# Designing a minibinder against an asterid RNA polymerase subunit

The target is a DNA-directed RNA polymerase subunit from asterids, possibly a single domain of it.

Target sequence: MLLEVECLHEVVIPTKDIDTNGMVPARLVVTNLLKKLTAYKALDGDGYILGVTKLKTICKGKRHESTKCFSFLVAFICRTLLPMKGEVMFGIVHRVLRTGVFLKSGPMELVYLSAQKMPNYHLVDEGNPLFLSNDLSRIEEGVVIRFVVLATRWRQMNCDISVLASIEGDSLGPVATAGLDGFEL

Starting binder: MEPVAFILSEDDGTIIEPFLEQLRRALEFFRKTNGDNGAVISELEQILRRFQMFAERYLLMEKEEQ

Co-folded model of the target and the binder:
């Protein structure tokens, strides 16, 4: 789900980069804000950061004598991608295990589809595991899967979101990829 | 008034490139997987445009005109 989020973040700037009048250029604040944001894949509760669209306010800074820097509170608007429970999404199989598959879905790299959520599929393990249906549809690396989000979990250590997926339901499961027959979408 | 075109410095380009790359990948993904999902694709294109305008507003350098 694409969101618009109002954020408030602390931005740290070395005192040497602040002019003698105590003024800080907006460019320098924005530069350091974006550097800080590149350290995160996602924000807890808000999702994966796609970009900043508006700078609202730069609050007066706080001097830190021991580290010779100023910190500023910066209010801004960003756009995010947040996976939501019950949302139908698409992913590409990038790893196959005997217990299920991992999908990639845009910025989300940790989407898990358990074998228990693949009705009418069974494991075929002849060195390289894959899942095969009775109608010979295959779930293997590179296959595009239409899935529903069962649950999401914030992972604090990684600053990302894990997703549990299912293909139980109508019109879920493997889909034809664009360009396999030479046509664009 | 004289028109002025601005370009980002090399350092500023490095800062914004991770966001542009993530947006470009998201656009490519939705175009490949969702077929003609015009609303999502249009919204992602708007986000990309808005972020580029934000970067130009705050990180710009003056560009020489020919």
């Amino acid at each position: 789900m694409l969101l618009e989020v109002e954020c408030l973040h602390e931005v740290v700037i070395p005192t040497k980069d602040i002019d003698t009048n105590g003024m800080v250029p907006a460019r320098l604040v924005v530069t350091n804000l974006l550097k800080k944001l590149t350290a995160y894949k996602a924000l807890d509760g808000d999702g994966y950061i796609l970009g900043v669209t508006k700078l609202k306010t730069i609050c007066k800074g706080k001097r830190h004598e021991s580290t010779k820097c100023f910190s500023f509170l910066v209010a801004f608007i960003c756009r995010t991608l947040l996976p939501m429970k019950g949302e139908v999404m698409f992913g590409i199989v990038h790893r196959v295990l005997r217990t299920g598959v991992f999908l990639k879905s845009g910025p989300m790299e940790l989407v898990y589809l358990s074998a228990q959520k693949m009705p009418n599929y069974h494991l075929v393990d002849e060195g390289n595991p894959l899942f095969l249906s009775n109608d010979l549809s295959r779930i293997e690396e590179g296959v595009v899967i239409r899935f529903v989000v069962l649950a999401t979990r914030w992972r604090q250590m990684n600053c990302d979101i894990s997703v549990l997926a299912s293909i139980e339901g109508d019109s879920l499961g493997p889909v034809a990829t664009a360009g396999l027959d030479g046509f664009e979408l | 008034m004289e028109p002025v075109a601005f370009i980002l410095s090399e350092d500023d380009g490095t800062i914004i490139e991770p966001f542009l790359e993530q947006l470009r990948r998201a656009l490519e993904f939705f175009r490949k997987t969702n077929g003609d999902n015009g609303a999502v694709i249009s919204e992602l294109e708007q986000i990309l445009r808005r972020f580029q305008m934000f970067a130009e507003r705050y990180l710009l350098m003056e560009k020489e005109e020919q």

All structures and binding effects described here are predicted by computation, and none has been measured.

## N34D

What happens when N34, in the binder's loop, becomes aspartate?

Result: Predicted binding is improved, and this candidate becomes the running best. N34 rests against target F90, whereas D34 lies against target A176 and forms a backbone-to-backbone hydrogen bond with it. Binder K32 gains a similar bond to target A178. Since these bonds use main-chain atoms, the benefit may come from loop placement more than from the new charge.

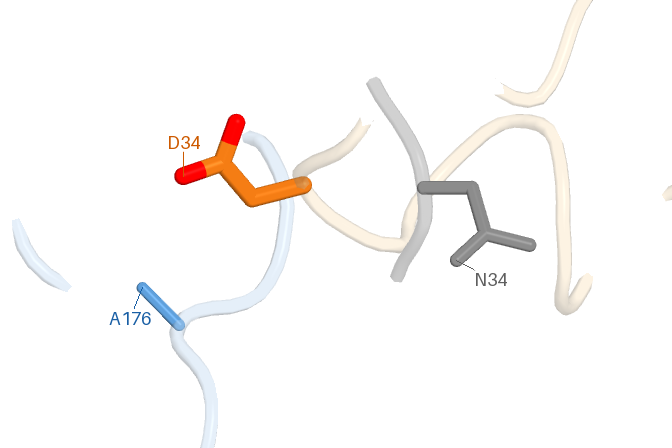
N34D beside target A176, with the old binder laid onto the new pose; close-ups show old side chains in gray, new ones in orange and target residues in blue. Only one of the repeated predictions is pictured each time, with dashes for its possible hydrogen bonds; some don't hold up in repeat predictions, and the text doesn't count them.

## P18K

How does P18K, in the binder's first helix, fare?

Result: Predicted binding is much weaker. P18 only grazes target T38, and the lysine variant cannot be placed reliably. So light a contact hardly explains the loss; proline's rigid ring may instead help shape this stretch of helix.

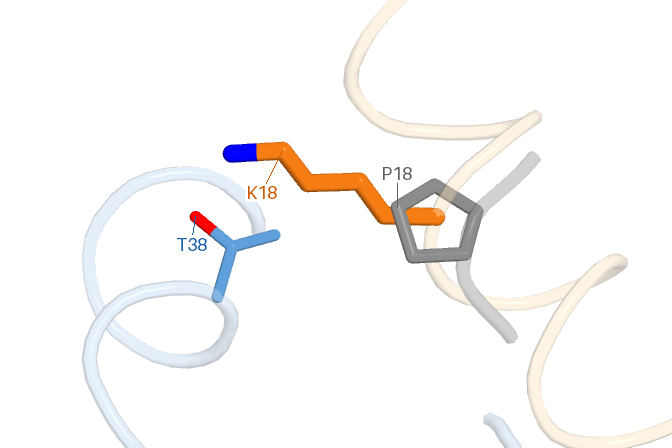
P18K near target T38.

## K32I/F54M

What follows from K32I in the first helix and F54M in the second?

Result: The pair is predicted to be strongly deleterious, and its binding position is uncertain. In the running best, K32 bonds to target A178 through its backbone, while F54 covers target V30, V52, T53, K54 and L55. Flexible methionine may fill that broad patch less well than a flat ring, though either substitution could be responsible.

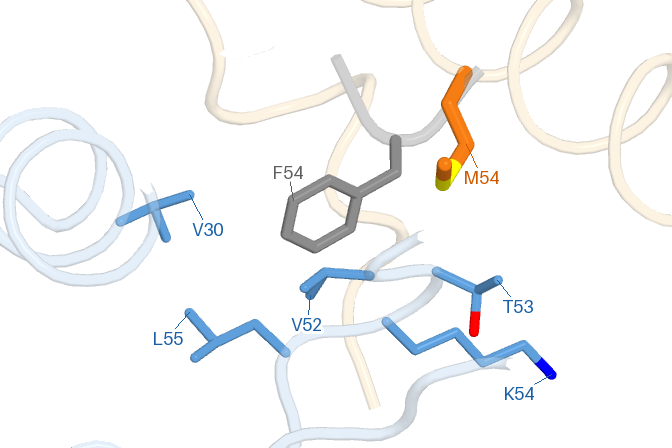
F54M with target V30 and V52 to L55.

## N37G

What does glycine do in place of the binder's loop residue N37?

Result: Predicted binding is reduced. N37 brushes target F90, but G37 has no lasting contact. The binder shifts, and its K32 and D34 lose their backbone bonds to target A178 and A176. Glycine's flexibility may loosen the loop, outweighing the packing gained along the first helix.

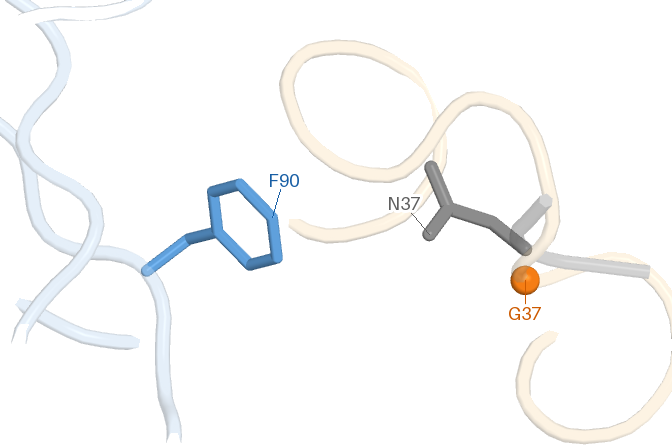
N37G near target F90.

## E28D/F30Y

How does the binder respond to E28D/F30Y in its first helix?

Result: Predicted binding is stronger, so both substitutions join the running best. Neither acidic residue at binder position 28 steadily touches the target. F30 sits against target F90, while Y30 only skims target F90 and S105. Binder F29 regains contact with target G91, but binder R50 loses a salt bridge to target E4. These contacts do not explain the gain or show which substitution produces it.

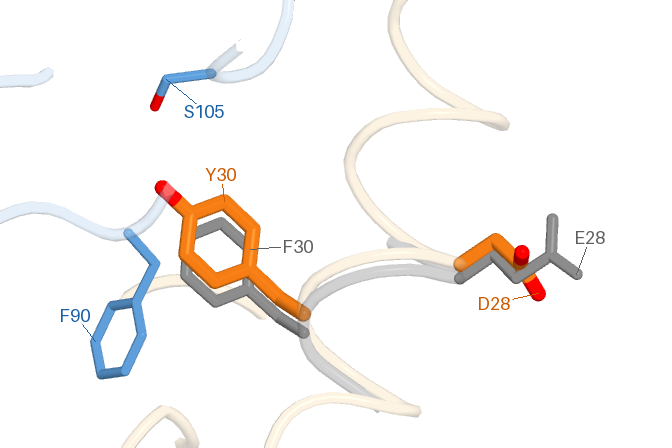
F30Y and E28D with target F90 and S105.

## L23I/T33Y/F54W

What comes of combining L23I and T33Y in the first helix with F54W in the second?

Result: Predicted binding is sharply reduced. Binder position 23 still meets target L50, while position 33 trades target F90 for V144. W54 reaches target L34 but gives up L55. The backbone bonds to target A176 and A178 both disappear, suggesting that the larger rings disturb the fit, although no single substitution can be blamed.

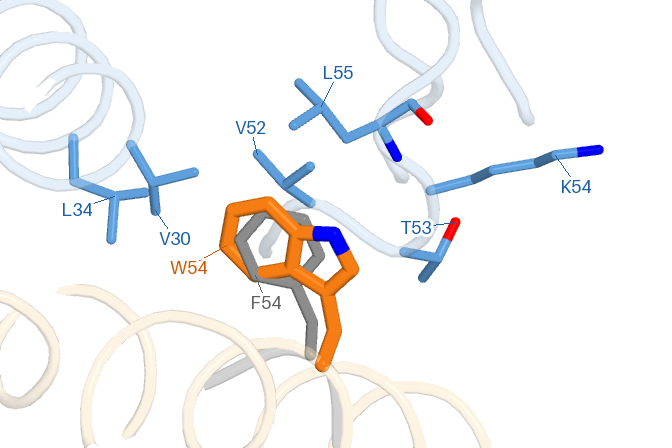
F54W with target V30, L34 and V52 to L55.

## L23W/F54Y

What is the effect of tryptophan at binder position 23 and tyrosine at 54?

Result: This candidate is predicted to be highly deleterious, with no dependable model of the complex. L23 normally lies against target L50, and F54 against the patch around target V52. Tryptophan adds bulk and tyrosine a hydroxyl that needs a polar partner, either of which might spoil a close hydrophobic fit.

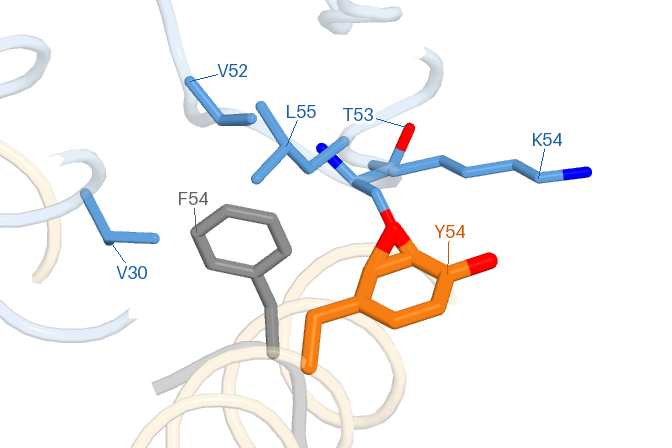
F54Y with target V30 and V52 to L55.

## D34I/Y58E/L59D

How does D34I in the loop fare alongside Y58E and L59D in the second helix?

Result: Predicted binding is far weaker, and the binder's placement is unresolved. In the running best, D34 bonds to target A176, Y58 covers target A26, V30 and L55, and L59 also touches V30. Burying two carboxylates against this nonpolar surface would be costly, though branched isoleucine may also strain the loop.

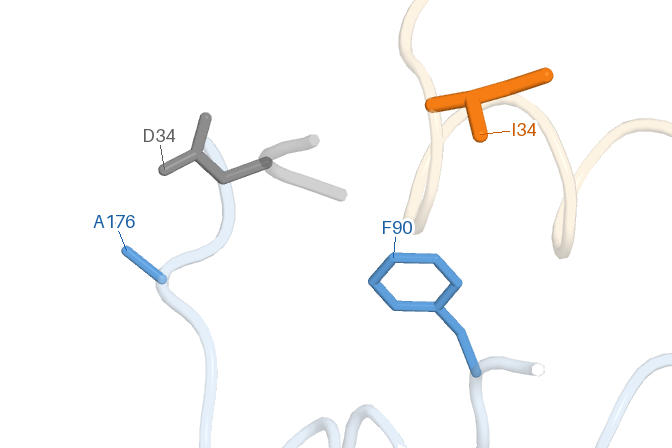
D34I with target F90 and A176, the variant laid onto the earlier design's pose.

## I15L

What happens when the first helix carries leucine in place of I15?

Result: The substitution is predicted to be neutral and is not carried forward. Both side chains nestle against target T31, L34 and K35. Binder F19 adds contact with target L50, and binder L59 a backbone hydrogen bond to target R27, without a net benefit. The site appears to accept either hydrophobic shape at this size.

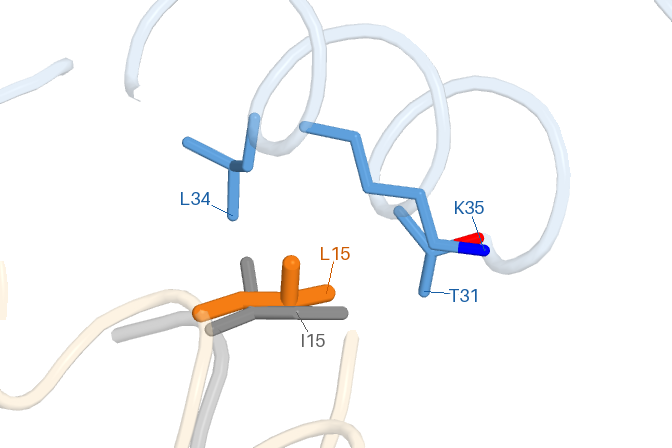
I15L with target T31, L34 and K35.

## D34A

What does trimming binder D34 to alanine do?

Result: Predicted binding is essentially unchanged, and D34 stays. Alanine keeps both the packing and the backbone bond with target A176, although binder F29 loses touch with target I92. The carboxylate therefore seems dispensable.

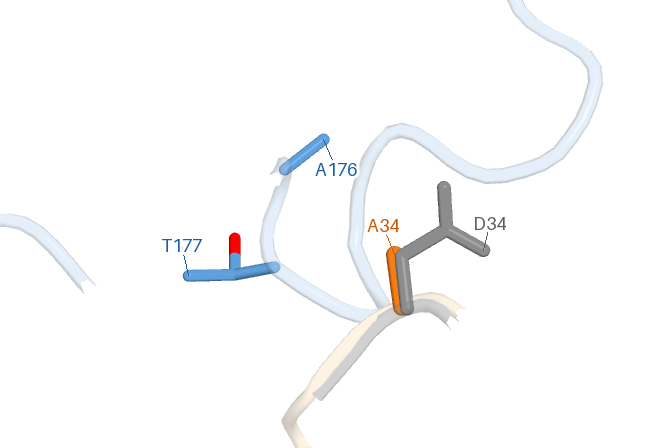
D34A with target A176 and T177.

## P18S

How does serine fare at binder position 18?

Result: Predicted binding is weaker. S18 loses proline's faint contact with target T38, and neighboring binder F19 moves from target L37 toward L34, L50 and G51. Taken with P18K, this suggests that proline helps position the first helix.

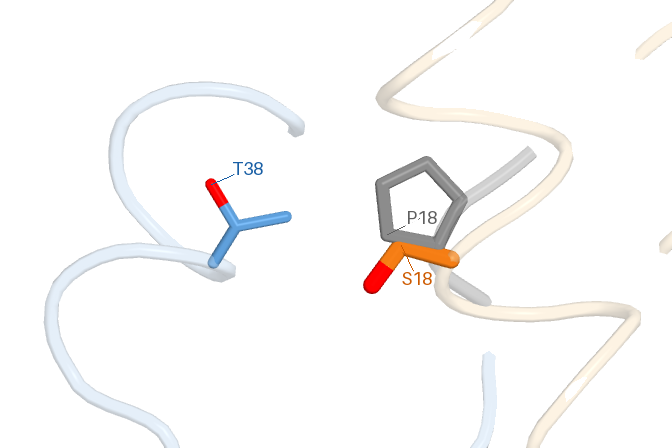
P18S near target T38.

## D34E/Q46M

What follows from D34E in the loop and Q46M in the second helix?

Result: The pair is predicted to be roughly neutral, leaving the running best as it is. E34 still hydrogen-bonds to the backbone of target A176, though aspartate's packing there is lost. M46 drops glutamine's glancing contact with target R79, and binder I47 picks up target L2. Both substituted positions appear fairly tolerant.

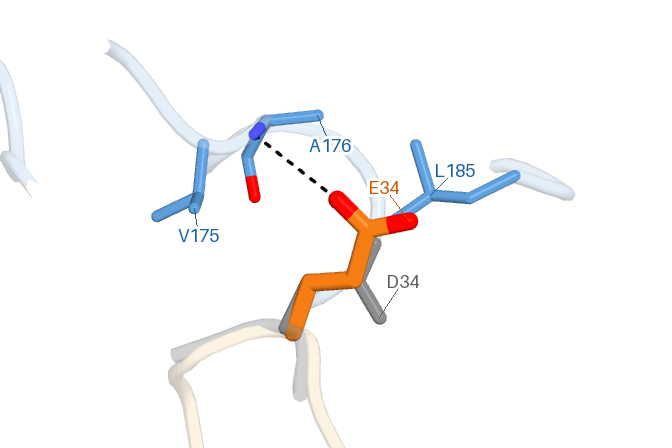
D34E with target V175, A176 and L185.

## D12Y/K32L/L44V

What do D12Y and K32L in the first helix do together with L44V in the second?

Result: Predicted binding is greatly reduced. D12 forms a salt bridge with target R27 and a hydrogen bond with target T31, and uncharged Y12 keeps neither. L32 retains the backbone bond to target A178 and adds packing against L180, but the shorter V44 scarcely reaches target L2. Binder D34 also leaves target A176. The lost charge pair is a plausible cause among several.

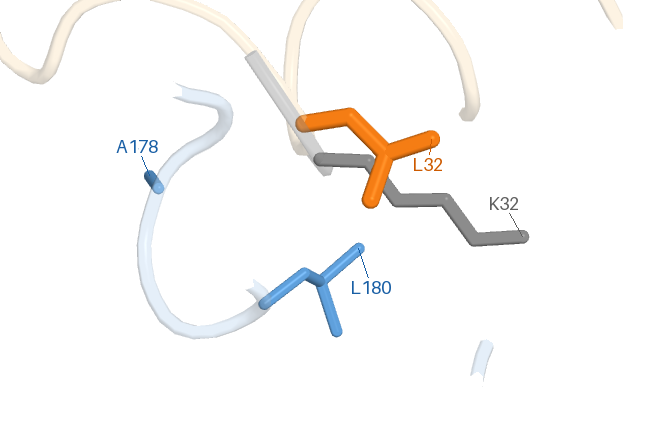
K32L with target A178 and L180.

## F29H/Y58R

What happens with F29H in the first helix and Y58R in the second?

Result: Predicted binding is much weaker, and no trustworthy arrangement emerges. Binder F29 ordinarily spans target F90, G91, I92 and V144, while Y58 covers target A26, V30 and L55. Both patches are nonpolar, so polar histidine and charged arginine are probably poor matches, though their effects cannot be separated.

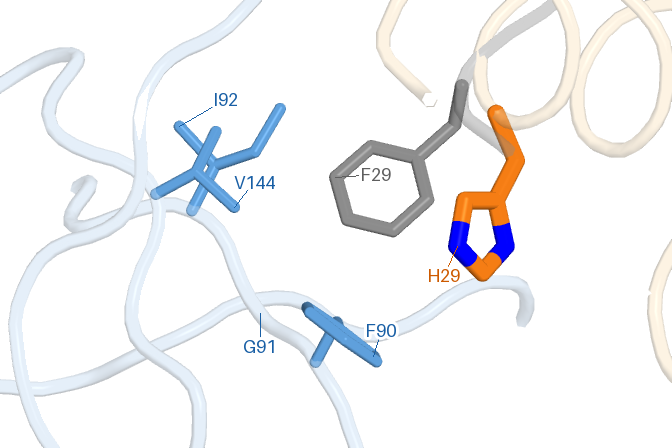
F29H with target F90, G91, I92 and V144, the variant laid onto the earlier design's pose.

## T33L/F51W/F54I

How does T33L in the first helix combine with F51W and F54I in the second?

Result: The combination is predicted to be severely deleterious, leaving the binding mode in doubt. In the running best, T33 touches target F90, F51 lies on target L34, G51 and V52, and F54 fills the adjoining patch. All three replacements are hydrophobic, so shape may be the problem: tryptophan could crowd one site while isoleucine underfills the next.

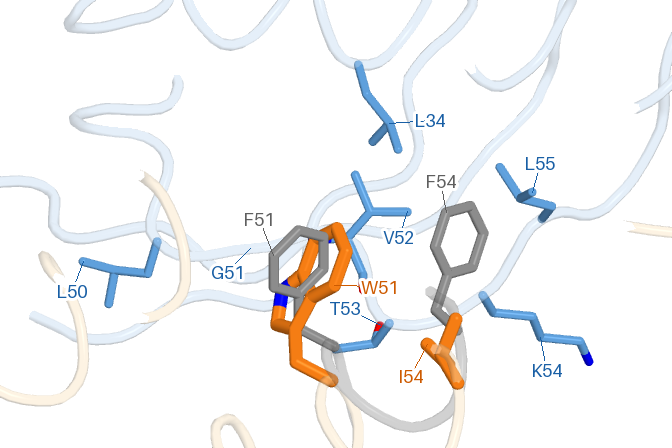
F51W and F54I with target L34 and L50 to L55.

## A26T/T33V/R50Q

What comes of A26T and T33V in the first helix with R50Q in the second?

Result: These substitutions are predicted to be beneficial, and all three enter the running best. Binder A26 has no steady contact, whereas T26 reaches target G106. V33 keeps threonine's contact with target F90 and adds V144, while Q50 rests on target T53 as arginine does. Binder K32 loses its bond to target A178. Exchanging a hydroxyl for a methyl plausibly suits the nonpolar surroundings of position 33, but the credit belongs to the set.

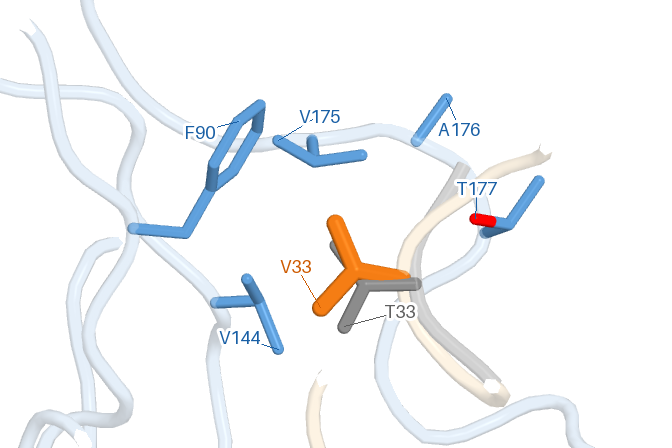
T33V with target F90, V144 and V175 to T177.

## I15V/L23E

What is the effect of I15V/L23E in the first helix?

Result: Predicted binding is far weaker, so neither substitution is kept. The smaller V15 holds target L34 and K35 but loses T31. E23 still touches target L50, now placing a charge where leucine offers a hydrophobic partner. Binder F29 also loses target V144. Thinner packing and a poorly solvated charge could both contribute.

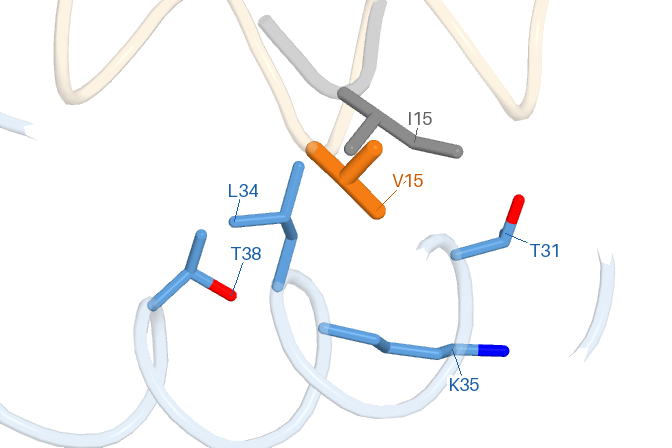
I15V with target T31, L34, K35 and T38.

## The resulting design

The best design overall carries A26T/E28D/F30Y/T33V/N34D/R50Q. Its predicted binding is much stronger than that of the starting binder, and its interface is modelled with confidence.

Final binder: MEPVAFILSEDDGTIIEPFLEQLRRTLDFYRKVDGDNGAVISELEQILRQFQMFAERYLLMEKEEQ

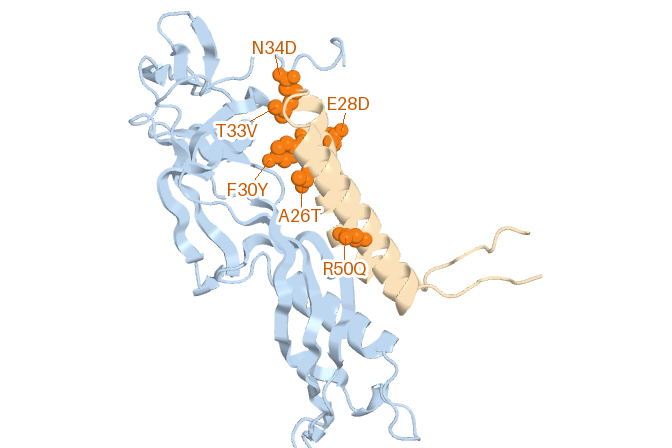
The whole final complex, with the target in pale blue, the binder in pale orange and side chains that differ from the start as orange spheres.

## What does this target want from a binder?

The predictions favor two helices presenting closely fitted hydrophobic side chains. In the first, binder position 15 takes isoleucine or leucine against target T31, L34 and K35, F19 meets target L34 and L37, and L23 meets target L50. Binder F29 and V33 cover target F90 and V144, with T26 against target G106. In the second, binder L44 and I47 meet target L2, while F51, F54, Y58 and L59 cover the surface around target V30, V52 and L55.

The favored polar contacts pair binder D12 with target R27, binder E43 with target R79, and binder Q22 with the backbone of target I49. Binder position 34 accepts aspartate, alanine or glutamate.

The predictions argue against replacing binder P18 or putting glycine at position 37. They also disfavor reshaping F51 or F54, removing the charge at 12, and placing charged or more polar side chains at 23, 29, 58 or 59, although these cautions rest on candidates with several substitutions at once.